Mutating a nanobody against a MoaD/ThiS family protein

The target was a MoaD/ThiS family protein from a Saprospiraceae bacterium.

Target sequence: MIIKCFGIAKDITESKDIVIKDQHPESVAELRSFLRDSYPSFNKIPEYMVAVNMEYAPDDQLISENDVIAIIPPVSGG

Starting nanobody, numbered sequentially rather than by an antibody scheme: QVQLAESGGGLVQPGGSLRLSCSASGGTDGLWAMGWYRQAPGKQRELVASILLDDPSITNYADSVKGRFTISRDNVEKRVYLEMNNLKPEDTAVYYCNAKGYRVEYWGQGTQVTVSS

The two are predicted to dock like this:
Amino acid sequence: MIIKCFGIAKDITESKDIVIKDQHPESVAELRSFLRDSYPSFNKIPEYMVAVNMEYAPDDQLISENDVIAIIPPVSGG
Amino acid sequence: QVQLAESGGGLVQPGGSLRLSCSASGGTDGLWAMGWYRQAPGKQRELVASILLDDPSITNYADSVKGRFTISRDNVEKRVYLEMNNLKPEDTAVYYCNAKGYRVEYWGQGTQVTVSS
């Protein structure tokens, strides 16, 4: 499973990519818990969107090891 | 805000090729993905192909177009292309450019592709 990080998520993970090879989250909700546990600074961004294979996904959506996940935080400024 | 400009549709014989182009303008800084969807008469809009803007090696295709269609991105601009080869009558549809930003999706006006013998 590849997790693509955008914006501030890249700063938190110190990478644009996170690769999970073994036990992966089985849902978007579990992915959010995984991120908070692995990178506590995710608790400082109260909102971010999750996309699965470039489609925005709800928290109860199941994910598999071959899915490409994107973490889309708010865009600052404007 | 974001405006999508599509081009390249038309009428082609089976086995033919077309190249669609879509460019995004306006407030494009937050865009993270672009792609193409299509809608045939009486059918729901379906994904054709999508591409990550920051990593254009990451693509997604509908099973029905794999091996025949290729999505790509311009290196400098928010512009994507869809190379459509070996076109079939079932590819006939209005093709819509799509762009994704934070909590929002943008759609082009659509371009007609007709594959007819």
């Amino acid at each position: 499973m590849i997790i693509k990080c955008f914006g501030i998520a890249k700063d938190i993970t110190e990478s644009k990519d996170i690769v999970i090879k073994d036990q992966h989250p089985e849902s978007v909700a579990e992915l959010r818990s995984f991120l908070r546990d692995s990178y506590p600074s995710f608790n400082k961004i109260p909102e971010y969107m999750v996309a699965v294979n470039m489609e925005y996904a709800p928290d109860d959506q199941l994910i598999s090891e071959n899915d490409v996940i994107a973490i889309i935080p708010p865009v600052s400024g404007g | 805000q974001v405006q999508l400009a599509e081009s390249g549709g038309g009428l082609v014989q089976p086995g033919g090729s077309l190249r669609l182009s879509c460019s995004a303008s306006g407030g494009t800084d937050g865009l993270w993905a672009m792609g193409w969807y299509r809608q045939a008469p009486g059918k729901q809009r379906e994904l054709v192909a999508s591409i990550l803007l920051d990593d254009p090696s990451i693509t997604n295709y509908a099973d029905s177009v794999k091996g025949r269609f290729t999505i790509s991105r311009d290196n400098v601009e928010k512009r994507v292309y869809l190379e459509m080869n070996n076109l079939k009558p079932e590819d006939t549809a209005v093709y819509y450019c799509n762009a994704k930003g934070y909590r929002v999706e943008y759609w082009g006006q659509g371009t007609q592709v007709t594959v007819s013998s």

All structures and binding effects described here were predicted by computation, not measured.

1. The first mutant was Leu52→Gln + Asp54→Arg, in the binder's CDR2. Leu52 had rested against target Lys4 and Met54, and Asp54 against target Phe6. The modelled interface improved, and this mutant became the current lead. Both new side chains lay against Phe6, and Arg54 hydrogen-bonded to the backbone of target Cys5 and Lys16, despite the like charge of target Lys10 nearby. Elsewhere, binder Tyr102 gained a hydrogen bond to the backbone of target Glu47. Arginine's reach and its ability to donate hydrogen bonds may have helped, although this pair alone could not apportion the credit.

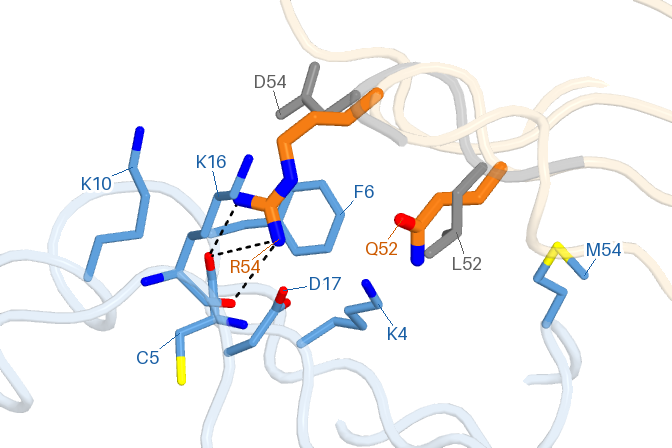
Leu52→Gln + Asp54→Arg, with old side chains in gray, new ones in orange, and target residues including Cys5, Phe6 and Lys16 in blue. The close-ups each come from a single predicted structure, whose polar contacts are dashed; only those that persist from model to model count as bonds in the text.

2. Gly101→Asp + Tyr102→Val changed CDR3. The backbone of Gly101 had hydrogen-bonded to target Tyr56, while Tyr102 had bonded to the backbone of target Glu47 and covered target Met49, Ile72, Pro73 and Pro74. This mutant ranked far lower than the current lead. It could not be placed reliably on the target, so there were no new contacts to interpret. Removing a large ring from a nonpolar patch was one possible cost, and the added charge another.

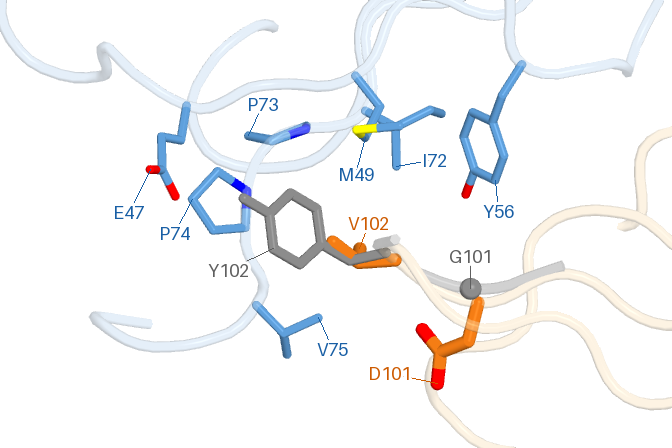
Gly101→Asp + Tyr102→Val, shown with target Glu47, Met49, Tyr56 and Ile72 through Val75.

3. Tyr102→Phe removed only the hydroxyl from that same binder tyrosine, which had bonded to the backbone of target Glu47 and covered the adjacent nonpolar patch. The modelled interface deteriorated sharply, and the mutation was dropped. No dependable binding arrangement emerged. The ring alone was evidently insufficient, which suggested that the hydroxyl's polarity or hydrogen bonding helped to seat the loop.

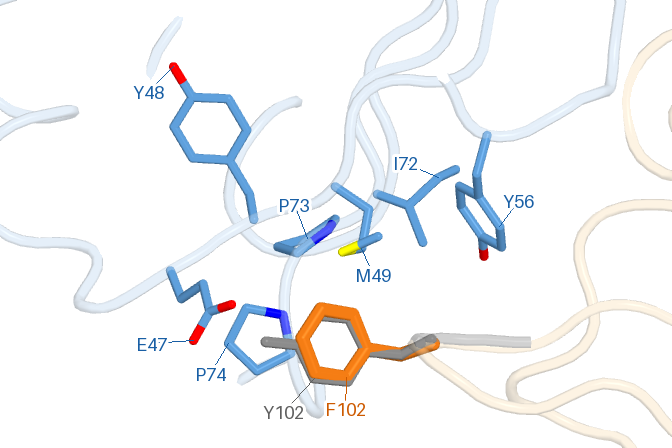
Tyr102→Phe, shown with target Glu47, Met49, Ile72, Pro73 and Pro74.

4. Next came Arg54→Phe + Ile58→Glu. Binder Arg54 had bonded to the backbone of target Cys5 and Lys16 and leaned on Phe6, while binder Ile58 had touched target Val68. The pair ranked far below the current lead. Phe54 kept the Phe6 contact without the hydrogen bonds, and Glu58 formed a salt bridge with target Lys4. Binder Trp32 and Ala33 also lost contact with target Ala70 and Met54, respectively. The new salt bridge apparently could not offset these losses.

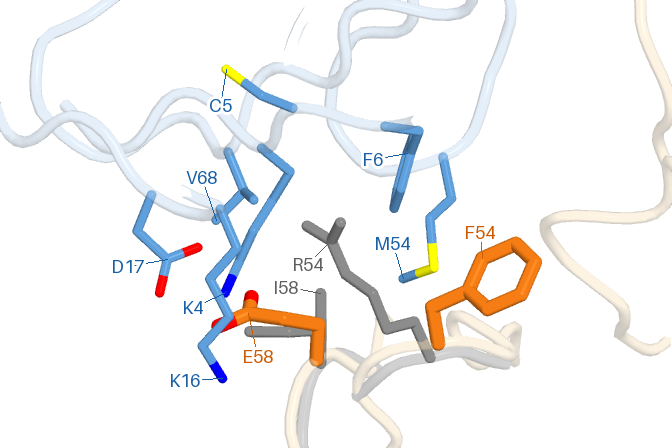
Arg54→Phe + Ile58→Glu, with target Lys4, Cys5, Phe6, Lys16 and Val68.

5. Arg54→Tyr replaced only the binder arginine that had engaged target Cys5, Phe6 and Lys16. A large deterioration of the modelled interface followed, so arginine stayed. Tyr54 lay against Phe6 but made no hydrogen bonds to the target backbone, and binder Tyr102 lost its bond to the backbone of target Glu47. This implied that aromatic packing at binder position 54 was a poor substitute for polar contacts.

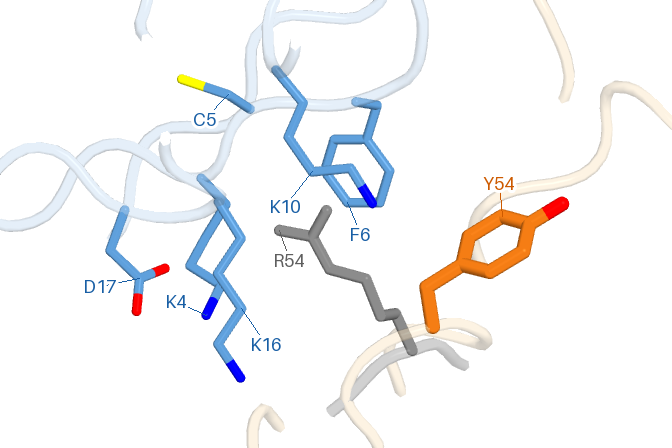
Arg54→Tyr, with target Cys5, Phe6, Lys10 and Lys16.

6. Ile58→Gly + Gly101→Ala removed the binder side chain touching target Val68 and added a methyl group where the binder backbone had bonded to target Tyr56. The mutant ranked much lower and was set aside. Its position on the target was uncertain, so contacts offered no explanation. Glycine might have loosened CDR2, but neither mutation could be blamed separately.

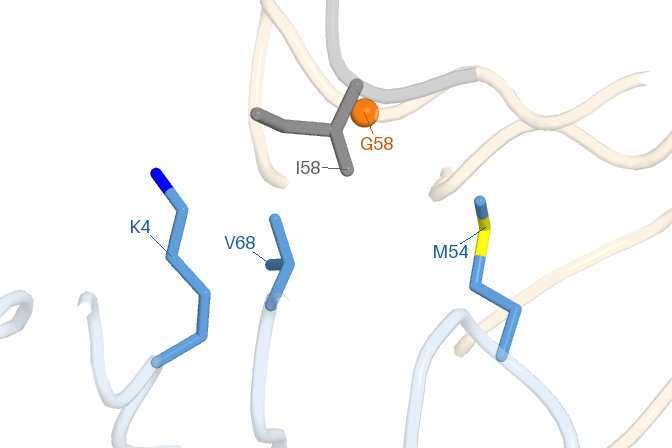
Ile58→Gly, with the mutant laid onto the earlier design's pose beside target Lys4, Met54 and Val68.

7. Lys100→Glu + Gly101→Arg rearranged the charges in CDR3. Lys100 had contacted target Met54 and Tyr56 and bonded to the Met54 backbone, while Gly101 had supplied its backbone bond to Tyr56. Against the current lead, this mutant ranked far lower. The model settled on no trustworthy complex. Glu100 might have been repelled by target Glu55, although that remained a conjecture.

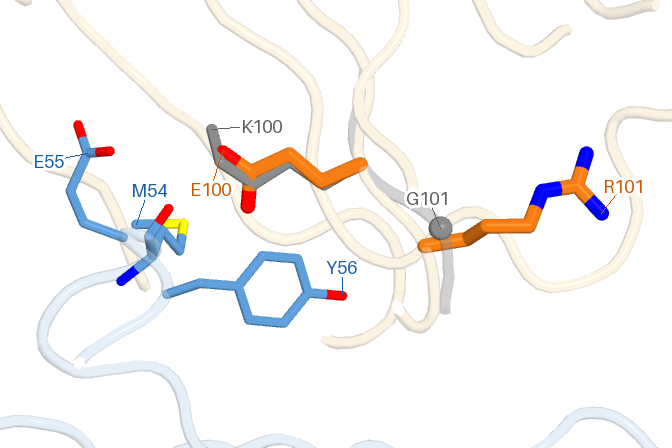
Lys100→Glu + Gly101→Arg, superimposed on the earlier design's pose with target Met54, Glu55 and Tyr56.

8. Gly30→Asp + Ser50→Leu paired mutations in CDR1 and CDR2. Gly30 had only grazed target Val75, and Ser50 had sat against target Met54. The mutant ranked higher and took over as the current lead. Asp30 now rested on Val75 and Leu50 on Met54, although binder Lys100 lost its bond to the Met54 backbone and its contact with target Tyr56. Leucine plausibly suited the nonpolar methionine better than serine had, but Asp30 might also have contributed.

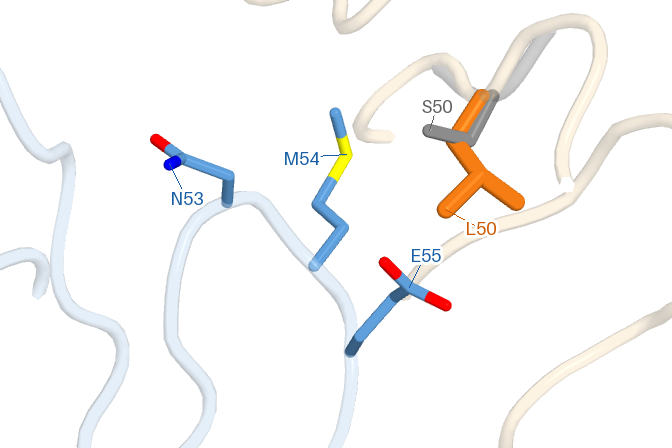
Ser50→Leu, with target Asn53, Met54 and Glu55.

9. Tyr102→Ile + Val104→Ile returned to CDR3. In the current lead, Tyr102 lay on target Ile72 and Pro73, and Val104 just brushed target Tyr56. The modelled interface deteriorated, and neither mutation was kept. Ile102 touched target Pro74 and Val75 instead, while Ile104 found no consistent partner. As with phenylalanine, nonpolar character alone seemed unable to replace the tyrosine, though the second mutation clouded the comparison.

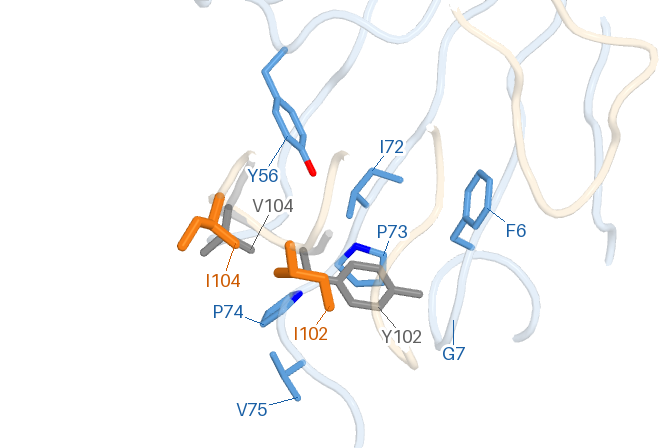
Tyr102→Ile + Val104→Ile, with target Tyr56 and Ile72 through Val75.

10. Gln52→Leu restored the binder's starting residue where glutamine had touched target Phe6. The reversion ranked lower, so Gln52 remained. Leucine contacted target Lys4, Phe6 and Met54, but binder Arg54 lost its bond to the backbone of target Lys16. Glutamine therefore appeared useful in its own right, perhaps because it let the nearby arginine sit more favorably.

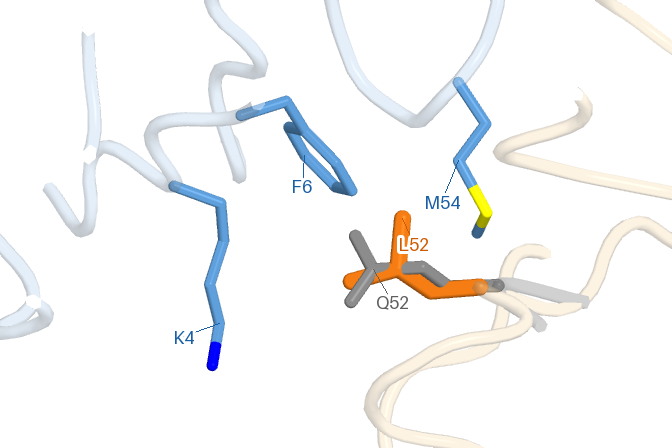
Gln52→Leu, with target Lys4, Phe6 and Met54.

11. Asp30→Val + Tyr102→Thr replaced the binder aspartate resting on target Val75 and the tyrosine lying on target Ile72 and Pro73. The ranking was essentially unchanged, and the current lead stayed. Val30 made no lasting contact, but Thr102 touched Ile72 and Val75, and binder Arg103 moved from target Met49 to Pro74. Tyrosine was thus replaceable in this setting, possibly because threonine also combined a hydroxyl with some nonpolar surface, although it made no hydrogen bond to the target.

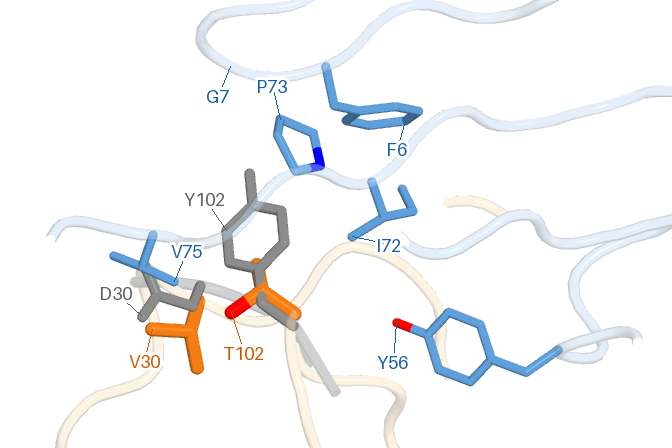
Asp30→Val + Tyr102→Thr, with target Ile72, Pro73 and Val75.

12. Arg54→Glu + Val104→Thr included a charge reversal in CDR2. Besides contacting target Cys5, Phe6 and Lys16, Arg54 by now formed a salt bridge with target Asp17, close to the positive Lys4 and Lys10. Binder Val104 had only skimmed target Tyr56. This mutant ranked about level with the current lead and was not adopted. Glu54 kept the Phe6 contact and formed a salt bridge with Lys10, while Thr104 remained peripheral. With both charges on offer, this part of the target seemed able to accept a long side chain of either sign.

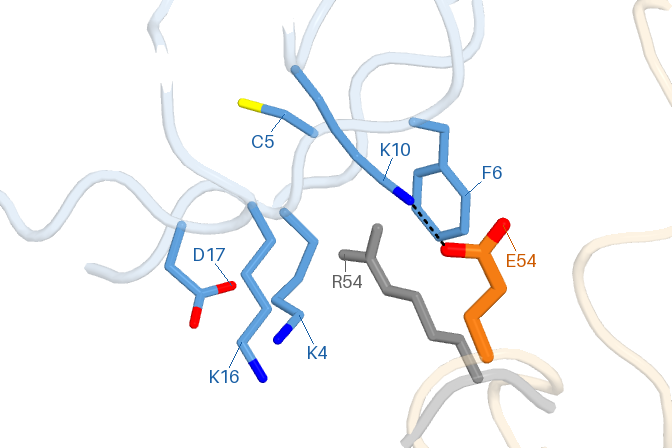
Arg54→Glu, with target Lys4, Phe6, Lys10 and Asp17.

13. Gly101→Gln added a side chain where the binder backbone had hydrogen-bonded to target Tyr56. With it the modelled interface improved, making this mutant the current lead. Gln101 kept the same bond and added no new contact, so the contacts did not explain the gain. The result did show that glycine was not required here, something the earlier paired mutations at this position had left open.

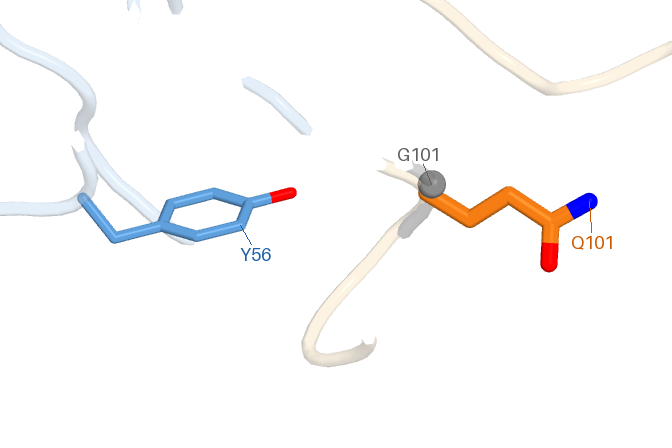
Gly101→Gln, beside target Tyr56.

14. Leu50→Ser + Tyr102→Ser shortened two binder side chains. Leu50 had touched target Met54, and Tyr102 had bonded to the backbone of target Glu47 while spanning Met49, Ile72, Pro73 and Pro74. The modelled interface deteriorated greatly, and the pair was discarded. Ser50 still reached Met54, and Ser102 bonded to the backbone of target Pro73 and Val75, also taking over the backbone bond to target Tyr56 from binder Gln101. The new hydrogen bonds probably failed to repay the nonpolar surface lost at one or both positions.

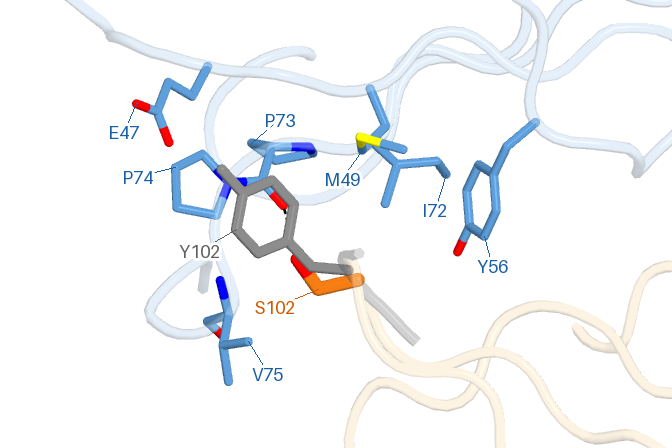
Tyr102→Ser, with target Glu47, Met49, Tyr56 and Ile72 through Val75.

15. Arg103→Glu reversed the charge of a binder residue that had bonded to the backbone of target Glu47 and lain against target Met49. It ranked lower, leaving arginine in place. Glu103 touched target Met49 and Pro74 and bonded to the Val75 backbone, but binder Asp30, Lys100 and Gln101 lost their respective contacts with target Val75, Met54 and Tyr56. A negative charge near the acidic Glu47 may have pushed the loop into a less favorable arrangement.

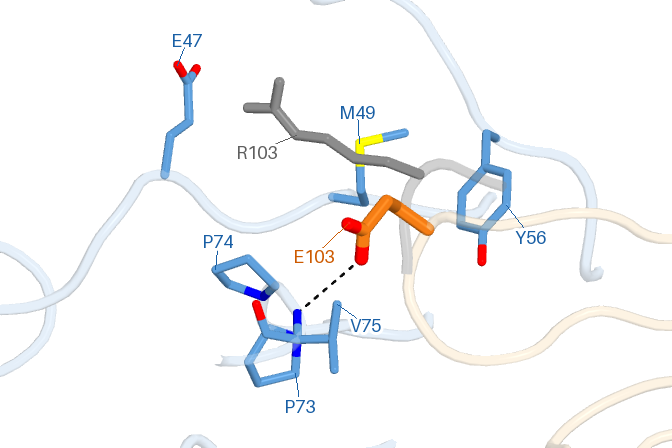
Arg103→Glu, with target Glu47, Met49, Pro74 and Val75.

16. Arg54→Trp + Glu105→Tyr introduced two aromatic residues into the binder. Arg54 had made polar contacts with target Cys5, Lys16 and Asp17, and Glu105 had touched target Tyr56. The mutant ranked below the current lead. Tyr105 lay against Tyr56 and bonded to its backbone, whereas Trp54 retained only the contact with target Phe6. Losing arginine's polar contacts likely outweighed any gain, consistent with the other rings tried at binder position 54.

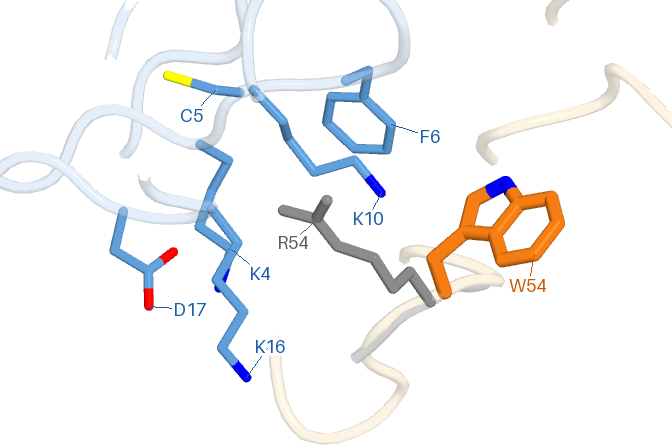
Arg54→Trp, with target Cys5, Phe6, Lys16 and Asp17.

17. Asp30→Ser + Leu50→Tyr altered the binder residues touching target Val75 and Met54, respectively. The modelled interface deteriorated severely, and the current lead held. No reliable placement was found. Tyrosine may have been too bulky beside Met54, but its effect could not be separated from that of Ser30.

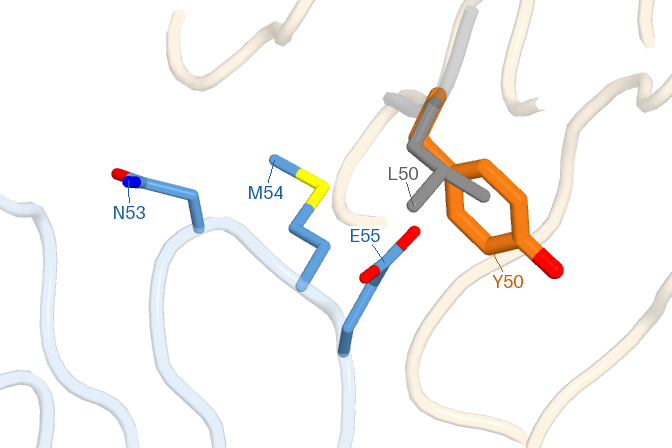
Leu50→Tyr, shown with target Asn53, Met54 and Glu55.

18. Ile58→Met + Lys100→Met put methionines into CDR2 and CDR3. Ile58 had made only glancing contact with target Lys4, Met54 and Val68, while Lys100 had rested on Met54. This mutant ranked far lower and was not retained. Its binding geometry was too uncertain to reveal why, or which mutation mattered more.

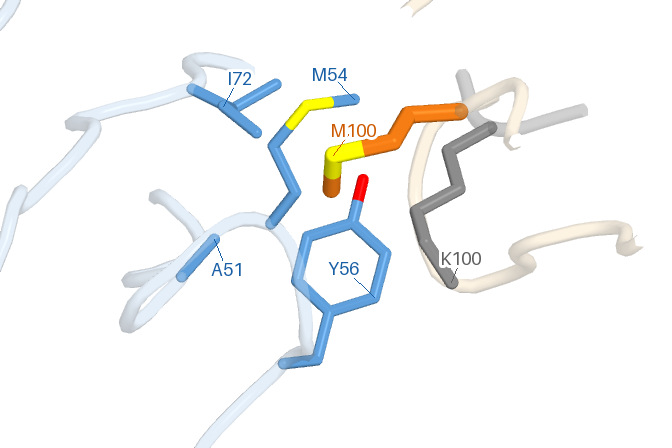
Lys100→Met, shown with target Ala51, Met54, Tyr56 and Ile72.

The best design overall was mutant 13, carrying Gly30→Asp + Ser50→Leu + Leu52→Gln + Asp54→Arg + Gly101→Gln. It ranked far higher than the starting nanobody, and its interface was predicted with confidence.

Final sequence: QVQLAESGGGLVQPGGSLRLSCSASGGTDDLWAMGWYRQAPGKQRELVALIQLRDPSITNYADSVKGRFTISRDNVEKRVYLEMNNLKPEDTAVYYCNAKQYRVEYWGQGTQVTVSS

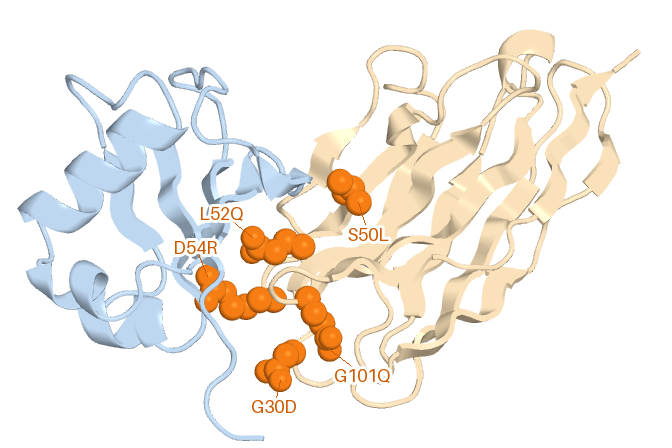
The whole final complex, with the target in pale blue, the binder in pale orange and side chains that differ from the start as orange spheres.

Taken together, the predictions favored a binder that covered the target's nonpolar surface and added polar contacts around it. Binder Trp32 lay against target Phe6, Ala51, Met54, Tyr56, Ala70 and Ile72, while binder Tyr37, Asp55 and Asn60 made polar contacts with target Glu55, Lys4 and Asn53, respectively. None of these binder residues was mutated, so their importance was inferred from structure alone.

In CDR2, the predictions favored glutamine at 52 beside target Phe6 and a long charged residue at 54, with arginine retained and glutamate comparable in a paired mutant. Leucine at 50, against target Met54, was favored together with CDR1 Asp30, against target Val75. In CDR3, they favored glutamine over glycine at 101, arginine over glutamate at 103, and tyrosine at 102, linking the backbone of target Glu47 to the patch around Ile72. Threonine, alongside Val30, was the only replacement tried at 102 that held level.

The changes to avoid, by these predictions, were aromatic rings at binder position 54, leucine at 52, a purely nonpolar residue at 102 and a negative charge at 103. Replacing binder Ile58 or Lys100, or exchanging Leu50 for serine or tyrosine, was also disfavored, though only in paired mutants. Extra packing or a new hydrogen bond often failed to improve the modelled interface when existing contacts were lost in the exchange.